# Reading a nanobody interface with an archaeal OB domain protein

The target is an OB domain-containing protein from Archaea: MPEVKQRTNSPNENRTKSILAAMRDGPKTNDETAPRQKVSELVPGKVVQRLELVVLRRYPRRLVNSKSYTGPIAAACGKDETGIVGIVLWADDVTKVRSGDIIRIENGWCRRRDGQLVVSTGRCGTVTVLDR

The starting binder is a 123-residue nanobody (VHH): QVQLQESGGGLVQPGGSLRLSCAASGFTFSDYRMSWVRQAPGEGREWVSDISADGDETFYADSVKGRFTIARDNVKNTLYLLMDSLKSDDTAVYYCARPKGSFLYLFGIYDHWGQGTQVTVSS

The predicted pose of the binder on its target:
């Protein structure tokens, strides 16, 4: 009975790229020298080029089983000097990010969900832990 | 008035199985994500599983993955939890809950709760 559910054999970045392939317009900017954005400047529906946050809390992971994605997901809450934003973490980023970390999101997405501003990496974006 | 009523709990031996049901009324069930949350004696609430409104996405806590199956019947307005390979650690009151919105559920925020059904796993 429990075995009817399938898990991926390879829960790495290739799997995530496949699931998310149709979600983005594609990166349009270089991001290695891009100015840091602030939470107050984020616009729903736009690319998040470079955003740096203190992770206030990382919520318990959830294991998703769907047609478009099988793997871990977790919500987090992060802030900078201008505001607080929700964060959605996927795949390996779930284990990478902890409460108290300073992280950088590059080439991600910003959306409004349930009245809350939310960022995630999307297909082409990355999360980097800058300080722990 | 939103109502959620759980049933199907009981006493079961380790390794056994149970099927929980939650009858929903007072809202358009098929429009809402639904969740199971449990609370063991003397402990806080622990999220167990979610299912999307159309049933296409299911979510499980690590502690139950591979043993529990969430399902829904949008014709009968009923949420289910099939529990296999039960362990003593699964002993808890199990609640049917309706998450608030499409995102806030990831933060453990719910706007309606059932009364709970007791599951006891004991030899």
């Amino acid at each position: 009975m429990p075995e009817v559910k399938q898990r991926t054999n390879s829960p790495n970045e290739n799997r995530t790229k496949s699931i998310l392939a149709a979600m983005r317009d594609g990166p349009k900017t270089n991001d290695e020298t891009a100015p840091r954005q602030k939470v107050s400047e984020l616009v729903p529906g736009k690319v998040v080029q470079r955003l740096e946050l203190v992770v206030l809390r990382r919520y318990p992971r959830r294991l998703v089983n769907s047609k478009s994605y099988t793997g871990p997901i977790a919500a987090a809450c992060g802030k900078d000097e201008t505001g607080i934003v929700g964060i959605v973490l996927w795949a390996d980023d779930v284990t990478k990010v902890r409460s108290g970390d300073i992280i950088r999101i590059e080439n991600g997405w910003c959306r409004r969900r349930d009245g809350q501003l939310v960022v995630s990496t999307g297909r082409c974006g990355t999360v980097t832990v800058l300080d722990r | 008035q939103v109502q959620l009523q759980e049933s199907g709990g009981g006493l079961v031996q380790p390794g056994g199985s149970l099927r929980l049901s939650c009858a929903a009324s007072g809202f358009t069930f098929s429009d809402y994500r639904m969740s199971w949350v449990r609370q063991a004696p003397g402990e806080g609430r622990e999220w167990v599983s979610d299912i999307s409104a159309d049933g296409d996405e299911t979510f499980y806590a690590d502690s139950v993955k591979g043993r529990f199956t969430i399902a829904r019947d949008n014709v009968k307005n009923t949420l289910y939890l099939l529990m296999d390979s039960l362990k003593s650690d699964d002993t808890a009151v199990y609640y049917c809950a309706r998450p608030k919105g499409s995102f806030l559920y990831l933060f453990g925020i719910y706007d309606h709760w059932g009364q709970g059904t007791q599951v006891t796993v004991s030899s």

Residues are numbered sequentially along each chain, without an antibody numbering scheme.

The site centres on the target's strands. The binder's CDR2 loop and adjoining framework lie along target Arg61 to Ser66, pairing backbone to backbone with Leu63 and Asn65. CDR3 covers a largely hydrophobic target patch of Tyr59, Ala75, Val88 and Val118, and hydrogen bonds to target Asp114. Nearby lies a partly helical stretch of the target, Asn14 to Leu20.

Every structure and outcome here comes from computation, with no affinity measured. Each step makes one swap in the parent, the best design so far.

## 1. T58S

What does T58S do by removing a methyl group in CDR2? It is predicted to weaken binding, so the starting design remains the parent.

Binder Thr58 pairs its backbone with target Asn65 and makes a further hydrogen bond to that residue's backbone. Serine could in principle do the same, but the variant cannot be placed reliably on the target. Threonine's branched side chain favors an extended backbone, so it may help hold this segment in shape.

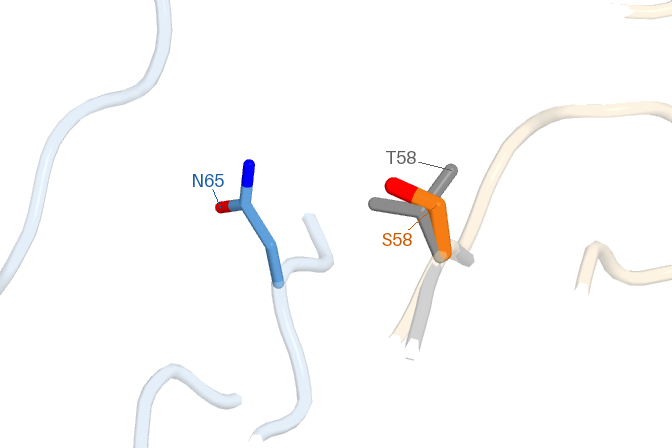
T58S near target Asn65, with the variant laid onto the parent's pose, the old side chain in gray, the new one in orange and target residues in blue. Here and below, any dashes link polar atoms that lie close in one sampled model; the discussion ignores those that don't recur across predictions.

## 2. F103L

How does F103L, an aromatic-to-aliphatic swap in CDR3, fare? It is expected to reduce affinity, and Phe103 stays.

Binder Phe103 rests against target Val88, Arg113, Asp114 and Val118, while its backbone hydrogen bonds to Asp114. The leucine variant yields no trustworthy arrangement of the complex, so its contacts are unknown. A reasonable inference is that the smaller side chain cannot cover this patch as the broad ring does.

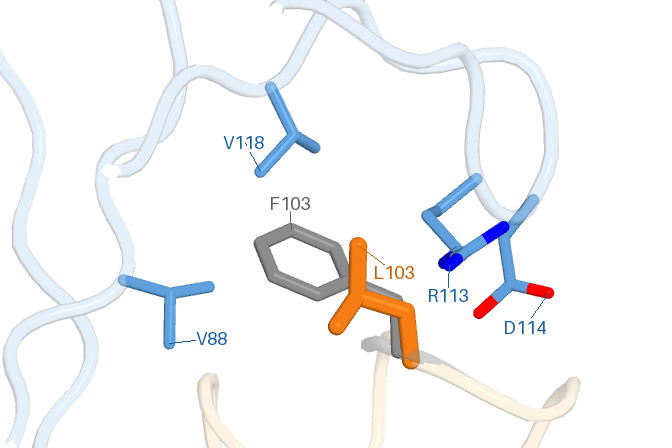
F103L laid onto the parent's pose, with target Val88, Arg113, Asp114 and Val118.

## 3. Y105F

What happens when Y105F takes a hydroxyl off a CDR3 ring? The swap is predicted to strengthen binding greatly, and this variant becomes the parent.

Binder Tyr105 lies against target Arg62 and hydrogen bonds to it through the backbone. Phe105 keeps that bond but gives up the packing, and the binder shifts. Binder Asp31 gains packing and a salt bridge with target Arg15, and binder Glu57 gains a hydrogen bond to target Ser18. Meanwhile, binder Asp50 loses its salt bridge to target Arg62, and binder Ser102 loses a hydrogen bond to target Asp114.

A hydroxyl is costly to bury without a good partner, so removing it may let the whole interface settle more comfortably.

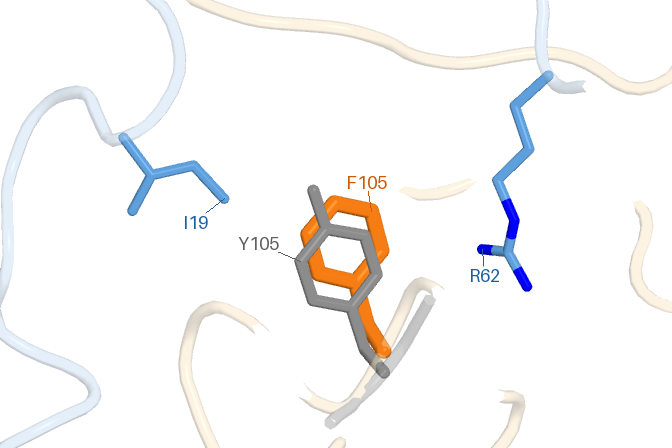
Y105F with target Ile19 and Arg62, the old binder laid onto the new pose.

## 4. A53Q

Does A53Q, which puts a longer, polar side chain in CDR2, make a difference? Predicted affinity is about the same, and the parent is kept.

Binder Ala53 only grazes target Asn14, whereas Gln53 reaches target Lys17. Elsewhere, binder Asp31 loses its hold on target Arg15. The gain and loss may cancel, or neither may matter much.

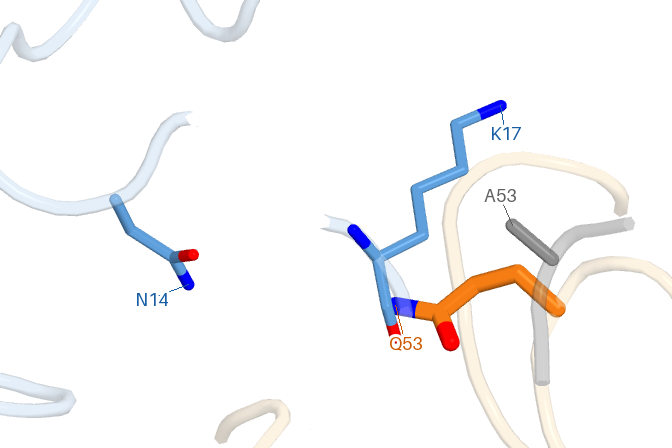
A53Q with target Asn14 and Lys17.

## 5. L104I

What follows when L104I moves a side-chain branch in CDR3? Binding is predicted to weaken, so Leu104 is retained.

Binder Leu104 both touches target Asp114 and hydrogen bonds to it through the backbone. Ile104 instead meets target Ala75, and the binder changes position. Branching next to the backbone restricts a loop's conformations, which may explain why a residue of identical size fails to keep the hydrogen bond.

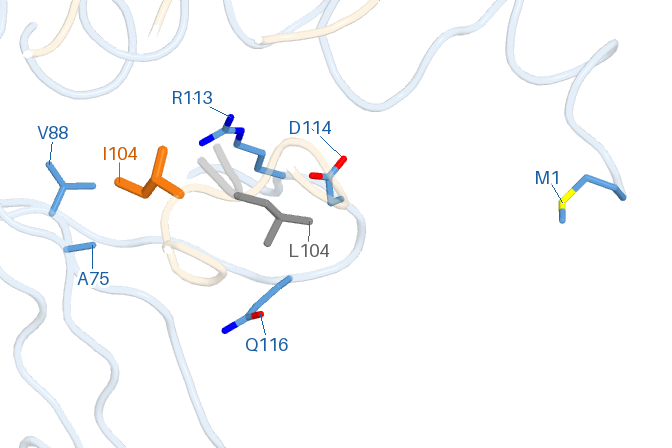
L104I with target residues including Ala75, Val88, Arg113 and Asp114.

## 6. D31E

How does the design respond to D31E, a longer acid in CDR1? The swap is expected to leave affinity essentially unchanged and is not carried forward.

Binder Asp31 forms a salt bridge with target Arg15, but Glu31 finds no lasting partner. Binder Asp62 also loses contact with target Leu63. The salt bridge therefore seems to contribute little, as is common where water competes for charged groups.

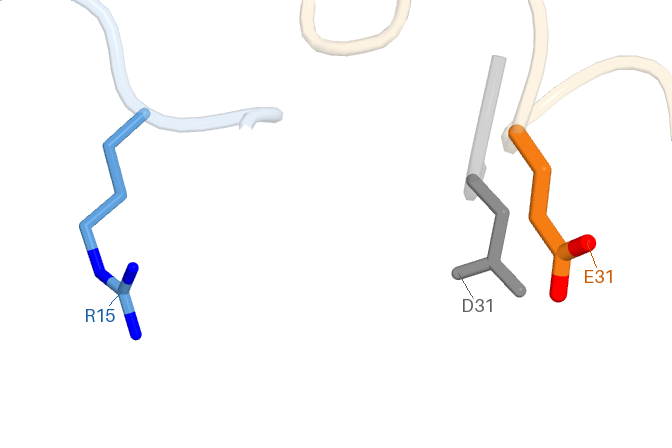
D31E with target Arg15.

## 7. E57Q

What comes of removing a CDR2 charge with E57Q? This swap is expected to reduce affinity, and the parent stands.

Binder Glu57 hydrogen bonds to target Ser18 and lies against Ser18, Leu20 and Ser66. Gln57 keeps only the Ser66 contact. The bridge from binder Asp31 to target Arg15 also goes, though earlier steps lose it without evident cost. The likelier cause is local: the carboxylate may seat this side chain against target Ser18 and Leu20 better than an amide does.

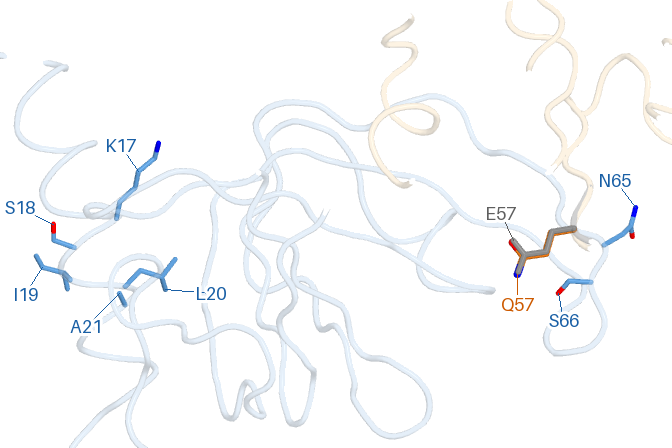
E57Q with target residues including Ser18, Leu20 and Ser66.

## 8. Y32L

Where does Y32L, which removes a ring from CDR1, leave the design? Predicted binding is about level with the parent's, so Tyr32 stays.

Binder Tyr32 leans on target Asn14, while Leu32 has no consistent contact. The binder shifts, separating its Asp31 from target Arg15 and breaking the hydrogen bond from its Glu57 to target Ser18. That this is tolerated suggests the hydrogen bond alone does not explain step 7.

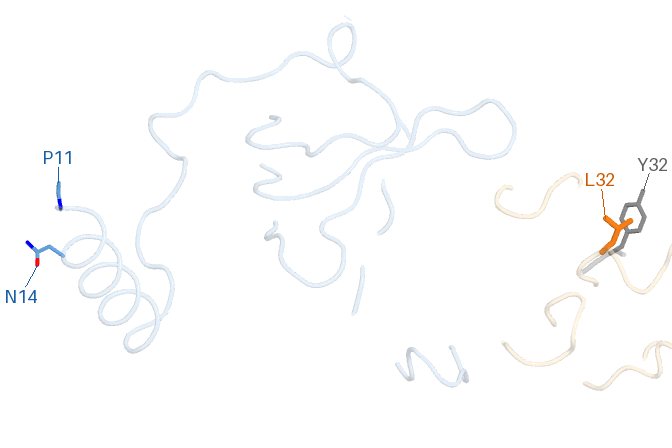
Y32L with target Pro11 and Asn14.

## 9. F107I

What is the effect of F107I, which trades a CDR3 ring for a branched chain? It is expected to enhance affinity, and it joins Y105F in the new parent.

Binder Phe107 contacts target Tyr59 and Ala75. Ile107 keeps only Tyr59, and binder Phe103 now reaches target Ala75 while leaving Arg113. Binder Glu57 and Phe59 also lose packing against target Ser18 and Leu20, respectively. Perhaps the smaller residue at 107 gives Phe103 room to fit the hydrophobic patch better.

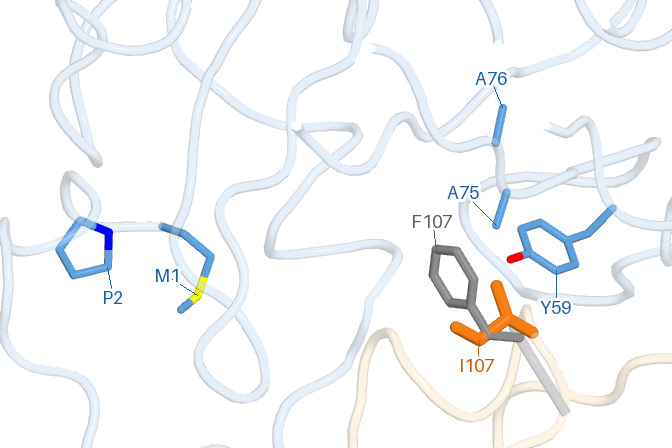
F107I with target residues including Tyr59, Ala75 and Ala76.

## 10. I107V

And if I107V trims the same position further? No appreciable change in affinity is predicted, and Ile107 remains.

Binder Val107 touches target Tyr59 just as isoleucine does. A compact, branched hydrophobic residue appears sufficient here, with the extra carbon adding little.

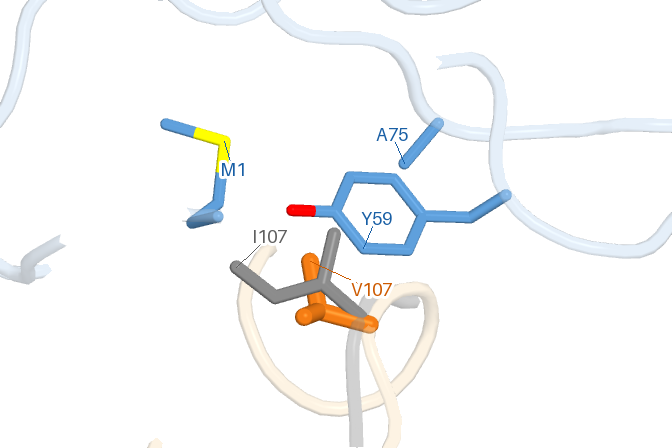
I107V with target Met1, Tyr59 and Ala75.

## 11. T58E

How does T58E, which adds a negative charge to CDR2, turn out? Binding is predicted to hold steady, and the parent keeps threonine.

Both binder Thr58 and Glu58 pair with target Asn65 through the backbone. Glutamate lacks threonine's branch near the backbone, so the explanation offered in step 1 cannot be a strict requirement. The parents differ, and the contacts do not reveal why serine fares worse.

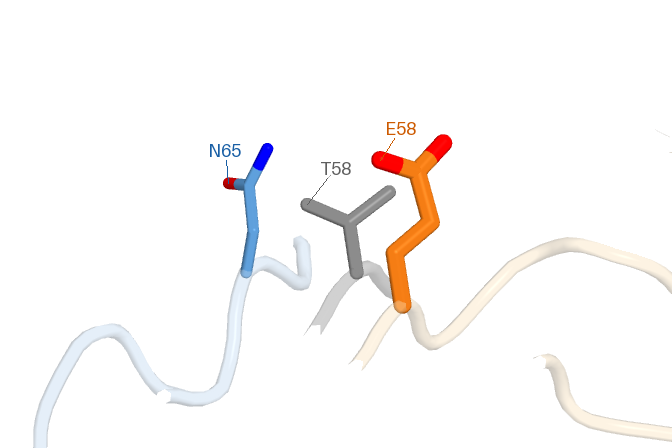
T58E with target Asn65.

## 12. F105W

What does F105W bring by enlarging a CDR3 ring? It is predicted to weaken binding and is set aside.

In this parent, binder Phe105 sits against target Ile19. Trp105 keeps the backbone hydrogen bond to target Arg62 but leaves Ile19 to lie against that arginine. Binder Asp50 regains its salt bridge to target Arg62, and binder Phe59 loses target Ile73.

This resembles the arrangement with Tyr105. Tyrosine and tryptophan are both larger than phenylalanine and carry a polar group, so either size or polarity could account for the preference.

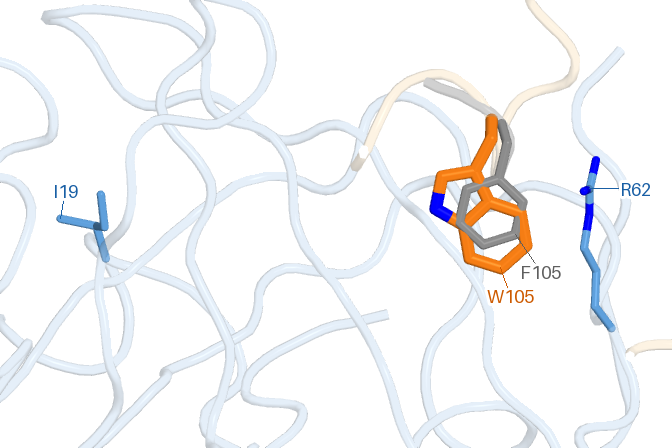
F105W with target Ile19 and Arg62.

## 13. G101Y

What happens when G101Y replaces a CDR3 glycine with an aromatic residue? The swap is expected to reduce affinity sharply, so Gly101 stays.

Binder Gly101 only brushes target Asn14 and Asp114. Tyr101 presses against Asp114, while binder Leu104 loses its packing there. The ring may displace a useful neighbor, or the loop may need backbone angles that glycine adopts most easily.

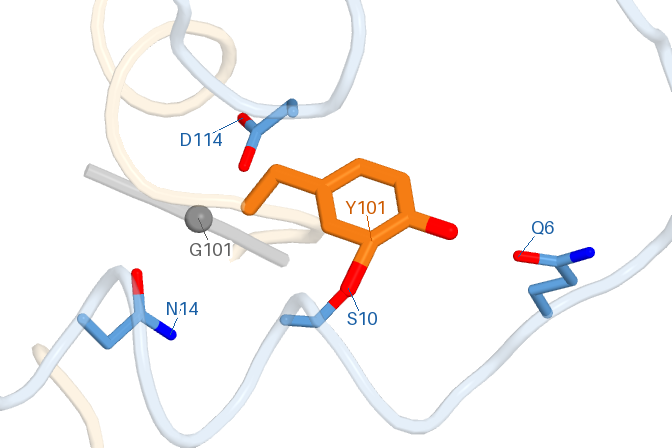
G101Y with target Gln6, Ser10, Asn14 and Asp114.

## 14. R33W

How does R33W, a charged-to-aromatic swap in CDR1, compare with the parent? Much weaker binding is predicted, and Arg33 is kept.

Binder Arg33 makes only glancing contact with target Lys17. Trp33 settles against target Ile19, while target Arg62 gains a salt bridge with binder Asp50 and contact with binder Phe59. These gains do not explain the large drop. One possibility is that tryptophan crowds the space near Ile19 that binder Phe105 uses.

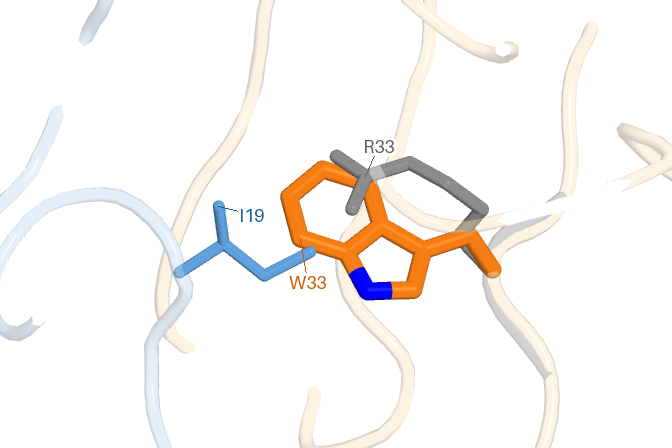
R33W with target Ile19, the old binder laid onto the new pose.

## 15. G108Q

What about G108Q, which gives another CDR3 glycine a side chain? Expected affinity scarcely moves, and the parent is unchanged.

Binder Gly108 is marginally in touch with target Arg62, and Gln108 finds no stable partner. As the binder shifts, its Arg33, Asp50 and Glu57 gain contacts with target Ile19, Arg62 and Ser18, respectively. Binder Phe59 loses target Ile73, and binder Phe103 loses target Ala75 and Val88. These changes may offset one another. The Asp50 salt bridge returns without a net penalty, so its presence alone does not mark a poorer design.

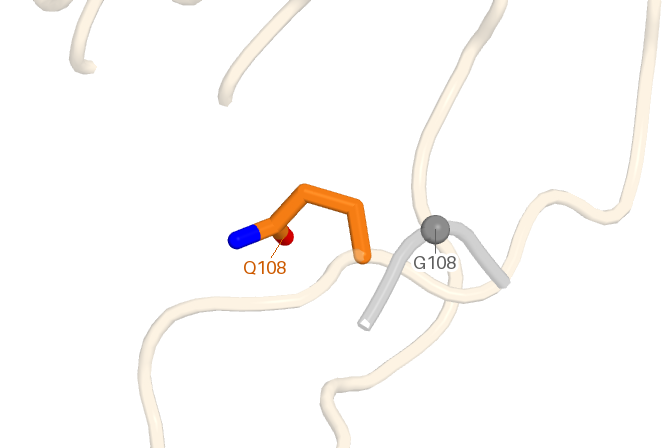
G108Q with the old binder laid onto the new pose and no target residue near enough to draw.

## 16. D31Q

Does D31Q, which replaces a CDR1 acid with an amide, change the picture? It is predicted to leave binding much as it is, and Asp31 stays.

In this parent, binder Asp31 merely skims target Arg15 and Thr16, and Gln31 skims only Thr16. As in step 6, the position appears peripheral.

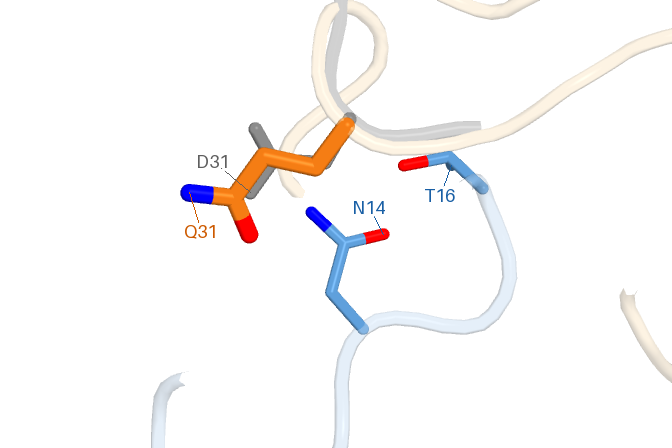
D31Q with target Asn14 and Thr16.

## What this target wants from a binder

The best design carries Y105F and F107I: QVQLQESGGGLVQPGGSLRLSCAASGFTFSDYRMSWVRQAPGEGREWVSDISADGDETFYADSVKGRFTIARDNVKNTLYLLMDSLKSDDTAVYYCARPKGSFLFLIGIYDHWGQGTQVTVSS

Its interface is modelled with confidence, and it is predicted to bind far more strongly than the starting nanobody.

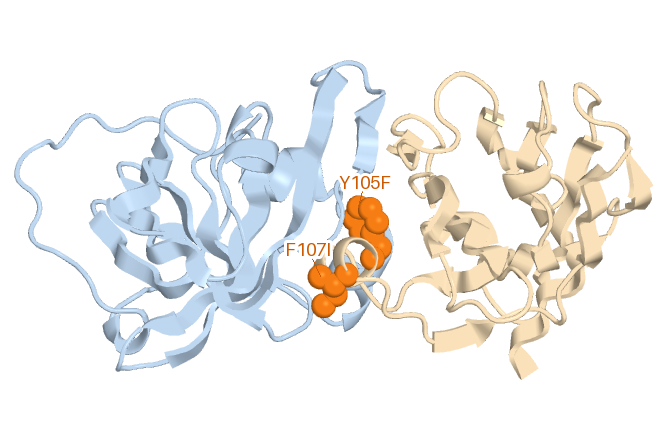
The final complex, with the target in pale blue, the binder in pale orange and the side chains changed by Y105F and F107I as orange spheres.

The predictions favor a binder anchored by backbone hydrogen bonds. Binder Thr58 and Tyr60 pair with target Asn65 and Leu63, binder Ser102 to Leu104 engage target Asp114, and binder Phe105 engages target Arg62. Framework Trp47 and Asp62 meet target Arg62 and Arg61, and CDR2 Phe59 meets target Val64 and Ile73, though no swap tests these side chains.

Within CDR3, the predictions favor hydrophobic residues of particular shapes: phenylalanine at 103 over target Ala75, Gly86, Val88 and Val118, leucine at 104, phenylalanine at 105 beside target Ile19, and isoleucine or valine at 107 against target Tyr59. In CDR2, they prefer glutamate to glutamine at 57 and accept threonine or glutamate at 58. The swaps tried at binder positions 31, 32, 53 and 108 make little difference.

They disfavor serine at binder position 58, leucine at 103, isoleucine at 104, and tyrosine or tryptophan at 105. Bulky aromatics in place of Gly101 or Arg33 are especially worth avoiding, since those tried are predicted to weaken binding greatly even while making new contacts.